The site on this target, an Arc domain DNA-binding protein from Enterobacteriaceae, is a largely helical surface where leucine, isoleucine and methionine lie among charged and polar side chains. A binder has to cover the nonpolar groups while leaving the polar ones either solvated or paired.

Target sequence: MAEKQVKDYDKFNLRFPDGMRDAIAERAKRNGRSMNAEILVILSNALLSEGGDDEWINRLMKVIENTEPSSDEDLEKFGLAISEAIKEVTARINKENMRLQAIADAQIKLSKKPT

Starting minibinder, 94 residues: SKFTRREAKRLAEEAIREAYRELGEEEKAEERVREVREEVKKGRLRYALELLYKDNIKAFLLVILRYLRKFGRKVGSERLERAADEALEEVRRQ

The predicted pose of the binder on its target:
Amino acid sequence: MAEKQVKDYDKFNLRFPDGMRDAIAERAKRNGRSMNAEILVILSNALLSEGGDDEWINRLMKVIENTEPSSDEDLEKFGLAISEAIKEVTARINKENMRLQAIADAQIKLSKKPT
Amino acid sequence: SKFTRREAKRLAEEAIREAYRELGEEEKAEERVREVREEVKKGRLRYALELLYKDNIKAFLLVILRYLRKFGRKVGSERLERAADEALEEVRRQ
């Protein structure tokens, strides 16, 4: 799959309450990122946390920390398990986002009036 | 074993650089490599993983998967290479 550039991402106009834009800008400066990049990190982290719970990431770190493969074959088996776990959880998150999009689209169609 | 500790360290550091490049943060990559290297030298793998995770969950997942893909390629495991690629596709949707 070709890697998409930031300039080609979907655009959305975001309005901030007083003070929030400056707070995010200060955070971006501390992190060495543009404001756009910092917002993307915040949103990605939120989405990957499954409702604010990143327990699956902590479990993943524990498994990686505590696994000592003794051969290339054992490391391959471990790598397959890790890859499948990450795929399954992120696919579930992505699927939930798509389901919410479908509900919003249906709601728009139901409320539309012909002109 | 076809896969040594020195080779594993090299592939891990390459994976960090590539992940941060993918995120448009290439200038942060060398500092992150140094930080991870220091924690690994101290025997603190969990702290090294936390450095990647605390910065950016997506960065953490990209590093892991890019490392596994490199390992699969190194040992000739097309199965692992494909599994890592499929997981990368899902992570990139975030």

All structures and binding effects described here are computed, and none is measured. Every swap is in the binder, and each design is built on and compared with the incumbent, the best design so far.

## Design 1

Swapping phenylalanine 3 to leucine, glutamate 22 to asparagine and valine 91 to alanine gives a predicted loss. The binder's loop residue Phe3 rests against target Leu75, whereas leucine only grazes target Asp72. Alanine gives up a faint contact with target Ile86, and position 22 stays off the interface. Reduced nonpolar coverage is a plausible cause.

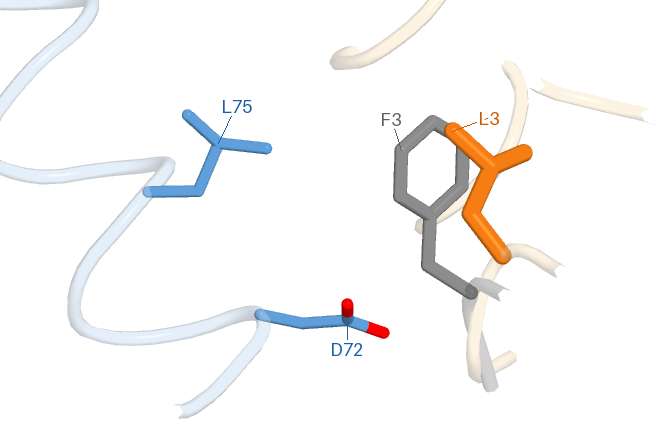
Phenylalanine 3 (gray) to leucine (orange), with target Asp72 and Leu75 in blue. Each close-up shows one of several predicted models, with close polar atoms joined by dashes; a bond that most other predictions lack is treated as absent in the text.

## Design 2

With aspartate 55 to asparagine and leucine 80 to phenylalanine, predicted binding is far weaker. Binder Leu80, in helix 5, fits against target Glu76, Gly79 and Leu80, while binder Asp55 has no stable partner. The variant cannot be placed reliably, so crowding by the larger ring is only an inference.

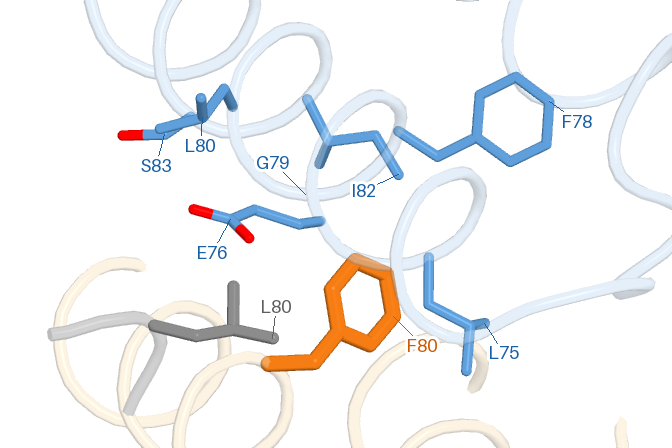
Leucine 80 to phenylalanine, near target Glu76, Gly79 and Leu80.

## Design 3

Leucine 49 to valine, glutamate 86 to aspartate and arginine 93 to glutamine together score far below the incumbent. The original side chains respectively cover target Met61 and Ile64, form a salt bridge with target Lys87, and meet target Asn94. Each replacement is shorter and may fail to reach, but no dependable structure emerges to confirm this.

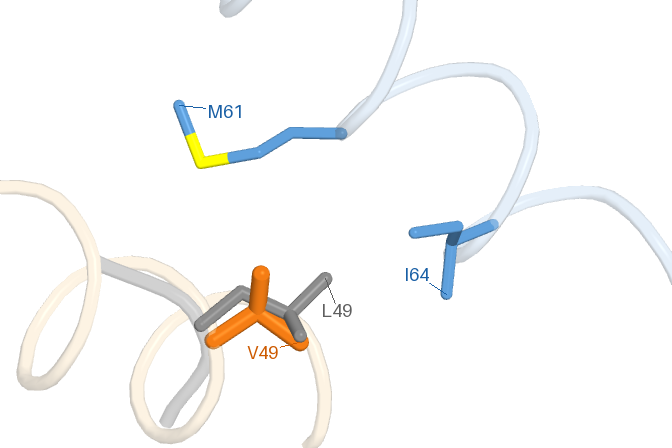
Leucine 49 to valine, overlaid on the earlier pose beside target Met61 and Ile64.

## Design 4

Changing serine 77 to glycine and glutamine 94 to lysine brings a large predicted loss. Binder Ser77 hydrogen-bonds to target Glu76 from a loop, and the terminal Gln94 brushes target Ile93 and Asn94. Glycine removes the hydroxyl and may loosen the loop, although the variant's binding geometry is uncertain.

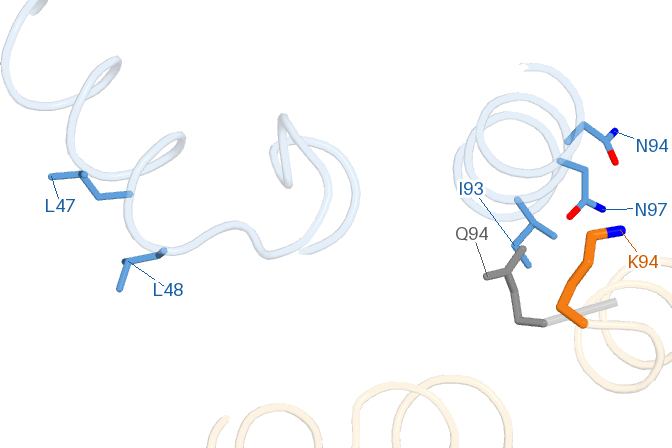
Glutamine 94 to lysine, with target Ile93, Asn94 and Asn97.

## Design 5

This design swaps leucine 49 to phenylalanine, isoleucine 64 to tyrosine and glutamate 90 to methionine, and it scores far below the incumbent. Binder Leu49 and Ile64 converge on target Ile64, where two rings may not fit. Methionine also cannot reproduce the side-chain hydrogen bond from binder Glu90 to target Asn94. No trustworthy complex is available to examine either explanation.

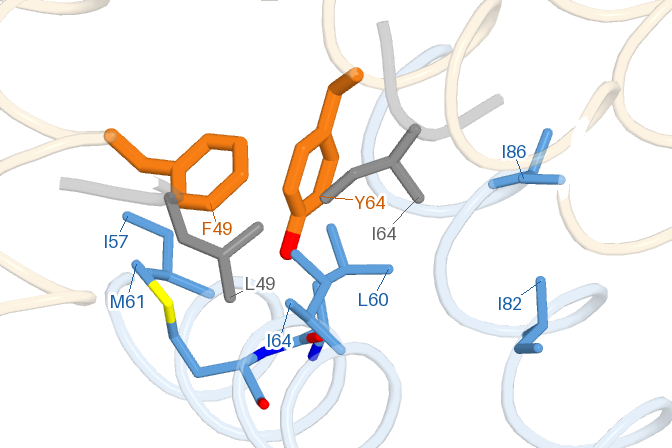
Isoleucine 64 to tyrosine and leucine 49 to phenylalanine, around target Leu60, Met61 and Ile64.

## Design 6

Lysine 58 to methionine, alanine 83 to leucine and glutamine 94 to valine make predicted binding much weaker. Binder Lys58 has no lasting target contact, and Ala83 and Gln94 have only slight ones. Leucine might overfill the space beside target Leu80 and Ser83, but with the variant's placement unresolved, the contacts do not explain the loss.

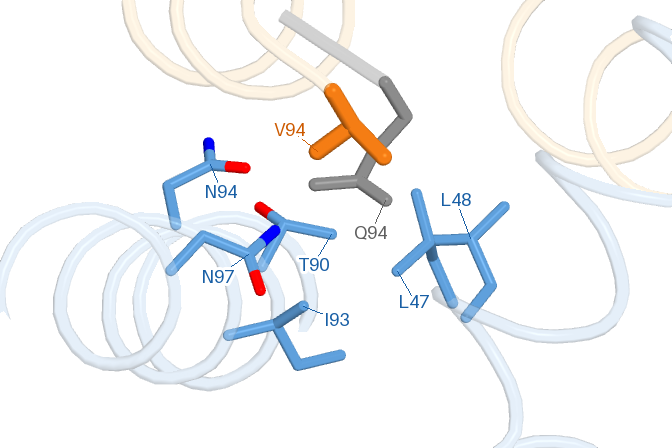
Glutamine 94 to valine, superimposed on the earlier pose near target Thr90, Ile93 and Asn94.

## Design 7

Swapping phenylalanine 60 to leucine, leucine 88 to methionine and arginine 93 to lysine yields a predicted gain. In binder helix 4, Phe60 lies against target Ile57, Leu60 and Met61, and leucine retains only Met61. Binder Lys93 meets target Asn94 more lightly than arginine does, and position 88 remains outside the interface.

Thinner contacts do not account for a gain. The smaller leucine may let the helices settle together more easily, but no swap is isolated. All three carry forward in the new incumbent.

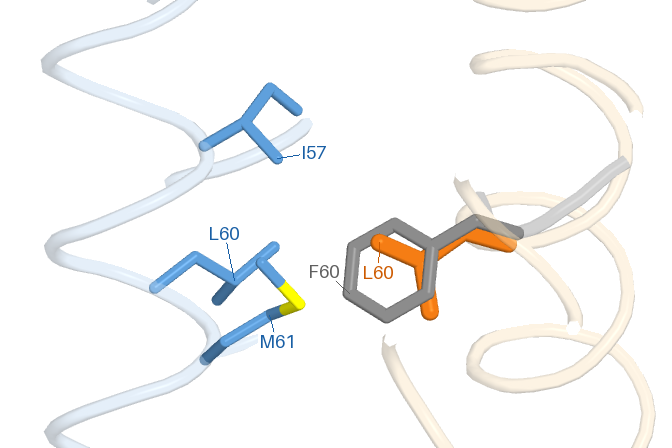
Phenylalanine 60 to leucine, with target Ile57, Leu60 and Met61.

## Design 8

Leucine 61 to tyrosine, paired with glutamate 90 to isoleucine, scores far below the new incumbent. Binder Leu61 sits among target Trp56, Ile57 and Ile86, a nonpolar setting that may suit a bulky phenol poorly. Isoleucine lacks the carboxylate that binder Glu90 offers target Asn94. The variant finds no convincing placement, and either swap could be responsible.

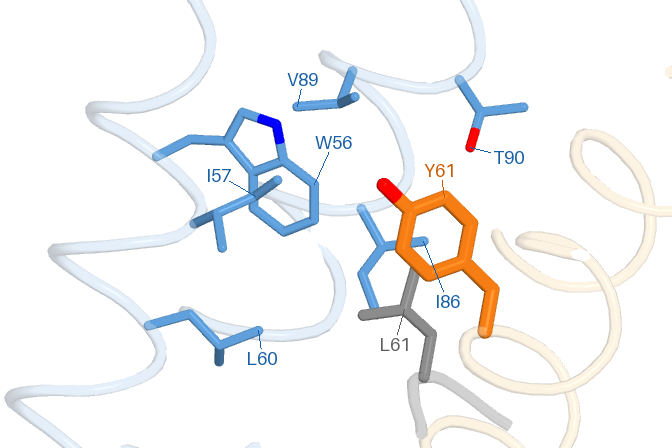
Leucine 61 to tyrosine, among target Trp56, Ile57 and Ile86.

## Design 9

Alanine 12 to glycine, isoleucine 57 to valine and leucine 68 to phenylalanine produce a large predicted loss. The binder docks differently: its residue 57 leaves target Ile57 for Arg92 and Ile93, and its residue 68 leaves target Gly79 and Ile82 for Ile64, Thr67 and Phe78. Position 12 makes no steady contact, though glycine could destabilize helix 1.

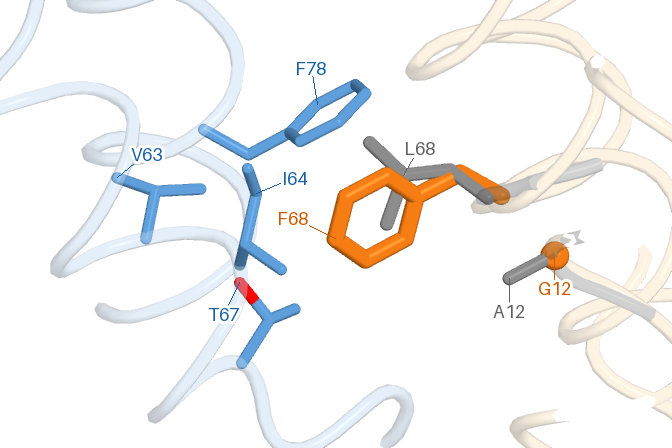
Leucine 68 to phenylalanine and alanine 12 to glycine, with the old binder laid onto the new pose near target Ile64, Thr67 and Phe78.

## Design 10

With glutamate 78 to lysine and glutamine 94 to methionine, predicted binding is stronger. Binder Met94 keeps the packing against target Thr90 and adds a backbone hydrogen bond to target Asn94. Elsewhere, binder Val75 gains contact with target Asp72, while binder Glu90 releases target Thr90.

Methionine may seat the chain end better. Lys78 has no steady partner, but its charge could complement the target's acidic residues at a distance. Both swaps pass into the incumbent.

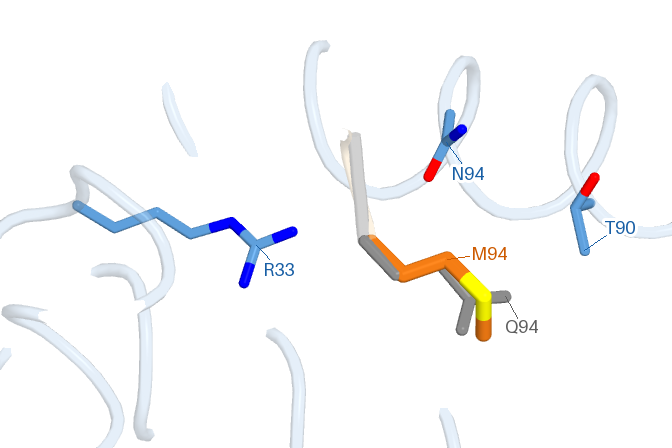
Glutamine 94 to methionine, with target Arg33, Thr90 and Asn94.

## Design 11

Combining arginine 5 to lysine, lysine 54 to arginine and leucine 68 to phenylalanine leaves predicted binding far weaker. Neither basic position engages the target steadily. The ring keeps target Ile82 but trades Gly79 for Val63, Ile64 and Phe78. Binder Arg46 loses its salt bridge to target Glu65, and binder Val75 loses target Asp72, suggesting a disturbance that spreads across the interface.

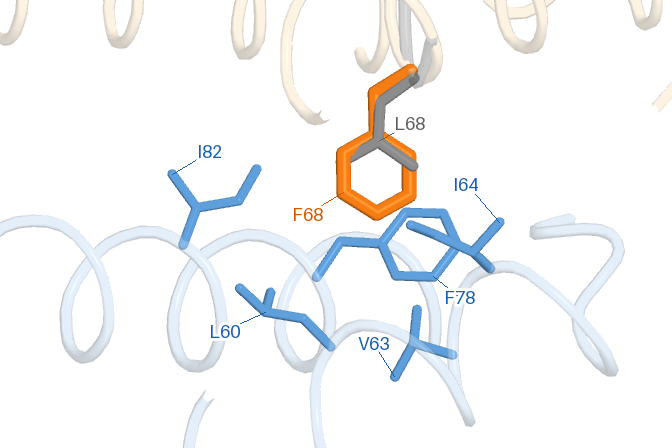
Leucine 68 to phenylalanine, with the old binder overlaid on the new pose beside target Val63, Ile64, Phe78 and Ile82.

## Design 12

Glutamate 31 to isoleucine, tyrosine 47 to alanine and leucine 68 to phenylalanine score about level with the incumbent, which stays. The first two positions lack stable target contacts. Here the ring retains target Gly79 and Ile82 and adds Leu75 and Phe78, while binder Leu45 picks up target Glu65. Phenylalanine can evidently fit, though the extra contacts bring no net benefit.

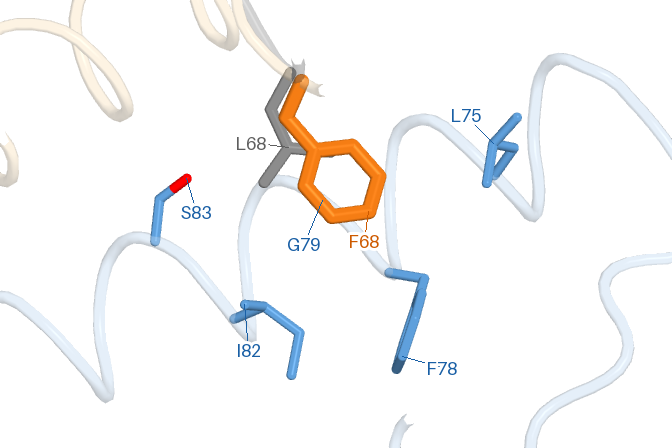
Leucine 68 to phenylalanine, among target Leu75, Phe78, Gly79 and Ile82.

## Design 13

Swapping glutamate 26 to proline, isoleucine 57 to valine and leucine 68 to phenylalanine causes a large predicted loss. The binder shifts, bringing Val57 to target Arg92 and Ile93, and Phe68 to target Ile64, Pro69 and Phe78. Design 9 shares both swaps and also moves, which casts suspicion on valine or the pair. Proline, away from the interface, may additionally strain helix 2.

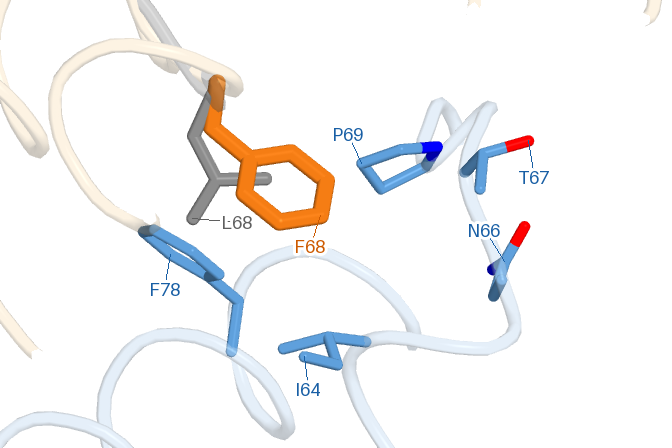
Leucine 68 to phenylalanine, with the old binder superimposed on the new pose near target Ile64, Pro69 and Phe78.

## Design 14

After arginine 46 to glutamine, alanine 84 to tyrosine and glutamate 86 to tryptophan, the design scores far below the incumbent. The swaps remove the charges behind two salt bridges, binder Arg46 to target Glu65 and binder Glu86 to target Lys87. Tyrosine also adds bulk where alanine skims target Ser83. Any of these could matter, and the new contacts cannot be assigned reliably.

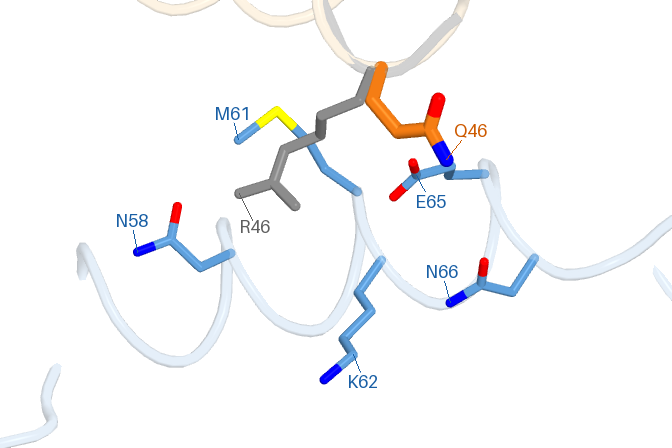
Arginine 46 to glutamine, laid onto the earlier pose beside target Asn58, Met61 and Glu65.

## Design 15

Arginine 46 to alanine, phenylalanine 71 to leucine and glutamate 90 to glutamine give weaker predicted binding. Alanine still touches target Glu65 but forfeits the salt bridge, the hydrogen bond to target Asn58 and the packing against target Met61. Binder Leu71 keeps target Leu75 without Asp72 or Glu76, and binder Leu80 also loses Glu76. Glutamine preserves the hydrogen bonds to target Asn94, so the other two swaps are likelier causes.

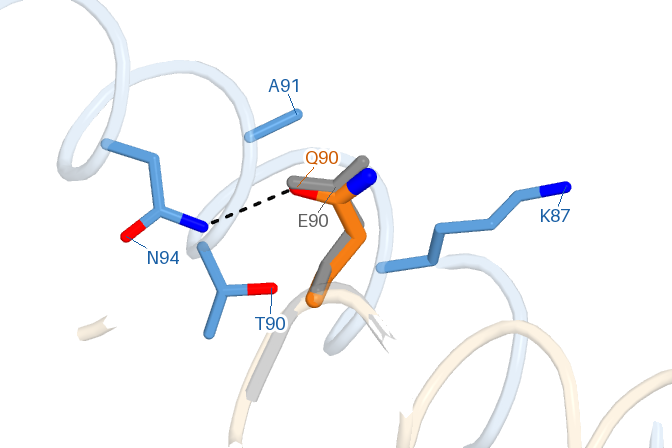
Glutamate 90 to glutamine, with target Lys87, Ala91 and Asn94.

## Design 16

With tyrosine 53 to phenylalanine and leucine 68 to phenylalanine, predicted binding is essentially unchanged, and the incumbent stands. Binder residue 53 keeps target Ile57 but loses Met61 and the hydrogen bond to Asp54. Phe68 sits as in design 12, and binder Val75 leaves target Asp72. The tyrosine hydroxyl appears dispensable here, unless the added ring compensates.

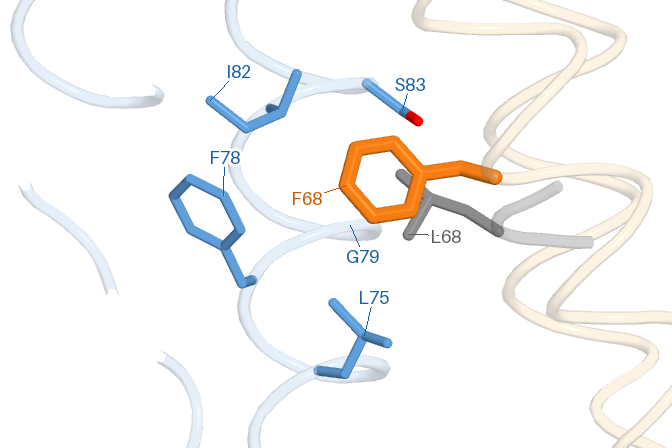
Leucine 68 to phenylalanine, beside target Leu75, Phe78, Gly79 and Ile82.

## Design 17

Changing glutamate 90 to leucine and valine 91 to serine results in a large predicted loss. Leucine moves from target Ala91 to Lys87 and Thr90, keeping only the backbone hydrogen bond to Asn94. Serine bonds to target Thr90, which valine merely brushes, and binder Ile64 and Met94 gain packing. However, binder Leu61, Leu65 and Phe71 lose target Trp56, Ser83 and Glu76 respectively, suggesting that changes in helix 5 unsettle helix 4.

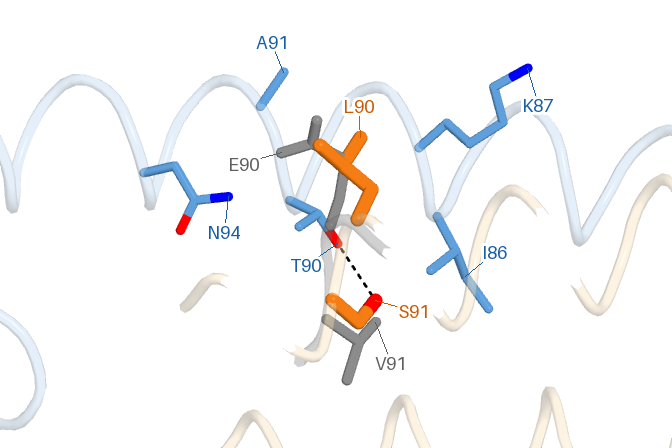
Glutamate 90 to leucine and valine 91 to serine, near target Lys87, Thr90 and Asn94.

## Design 18

Arginine 46 to alanine with glutamate 50 to tyrosine scores far below the incumbent. Both helix 3 positions now make only glancing contact with target Met61, and the polar links to target Asn58 and Glu65 disappear. Binder Phe71 also loses target Glu76. The result fits a role for arginine, although it is never replaced alone.

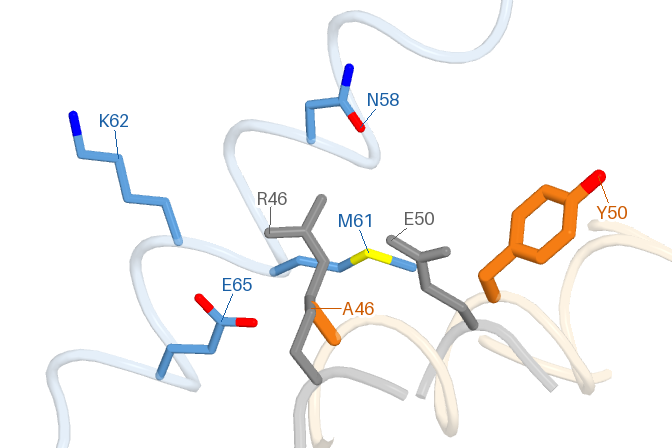
Arginine 46 to alanine and glutamate 50 to tyrosine, with target Asn58, Met61 and Glu65.

## The resulting binder

Design 10 is the best overall and scores far above the start. It carries phenylalanine 60 to leucine, glutamate 78 to lysine, leucine 88 to methionine, arginine 93 to lysine and glutamine 94 to methionine.

Final sequence: SKFTRREAKRLAEEAIREAYRELGEEEKAEERVREVREEVKKGRLRYALELLYKDNIKALLLVILRYLRKFGRKVGSKRLERAADEAMEEVRKM

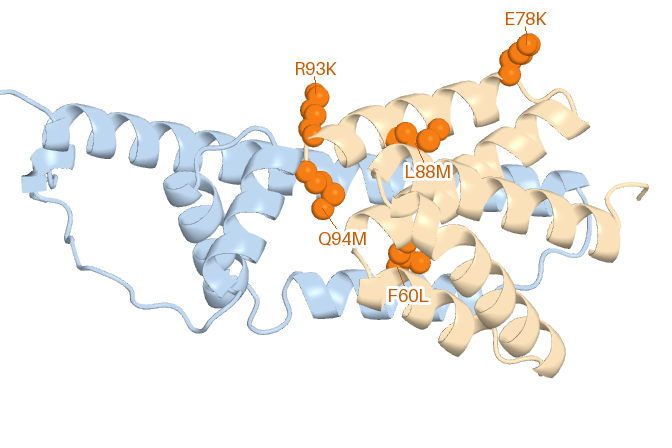
The final complex, with the target pale blue, the binder pale orange and side chains that differ from the start as orange spheres.

The predictions favor a mostly aliphatic center. Binder Leu45, Leu49, Ile57, Leu60 and Ile64 cover target Ile57, Met61 and Ile64, while binder Leu61, Leu65, Leu68 and Leu80 line the target helix from Gly79 to Ile86. The binder's aromatic Phe3 and Phe71 cover target Leu75. Phenylalanine at binder position 68 is sometimes tolerated but never accompanies a gain.

Around this center, the favored designs keep matched polar partners: binder Arg46 for target Glu65 and Asn58, binder Ser77 for target Glu76, binder Glu86 for target Lys87, and a hydrogen-bonding side chain at binder position 90 for target Asn94. Methionine suits the chain end beside target Thr90.

Because the swaps come in groups, the cautions are inferences. The predictions argue against adding rings at binder positions 49, 61, 64 and 80, enlarging Ala83 or Ala84, shortening Ile57, removing the salt bridges, or making position 90 nonpolar.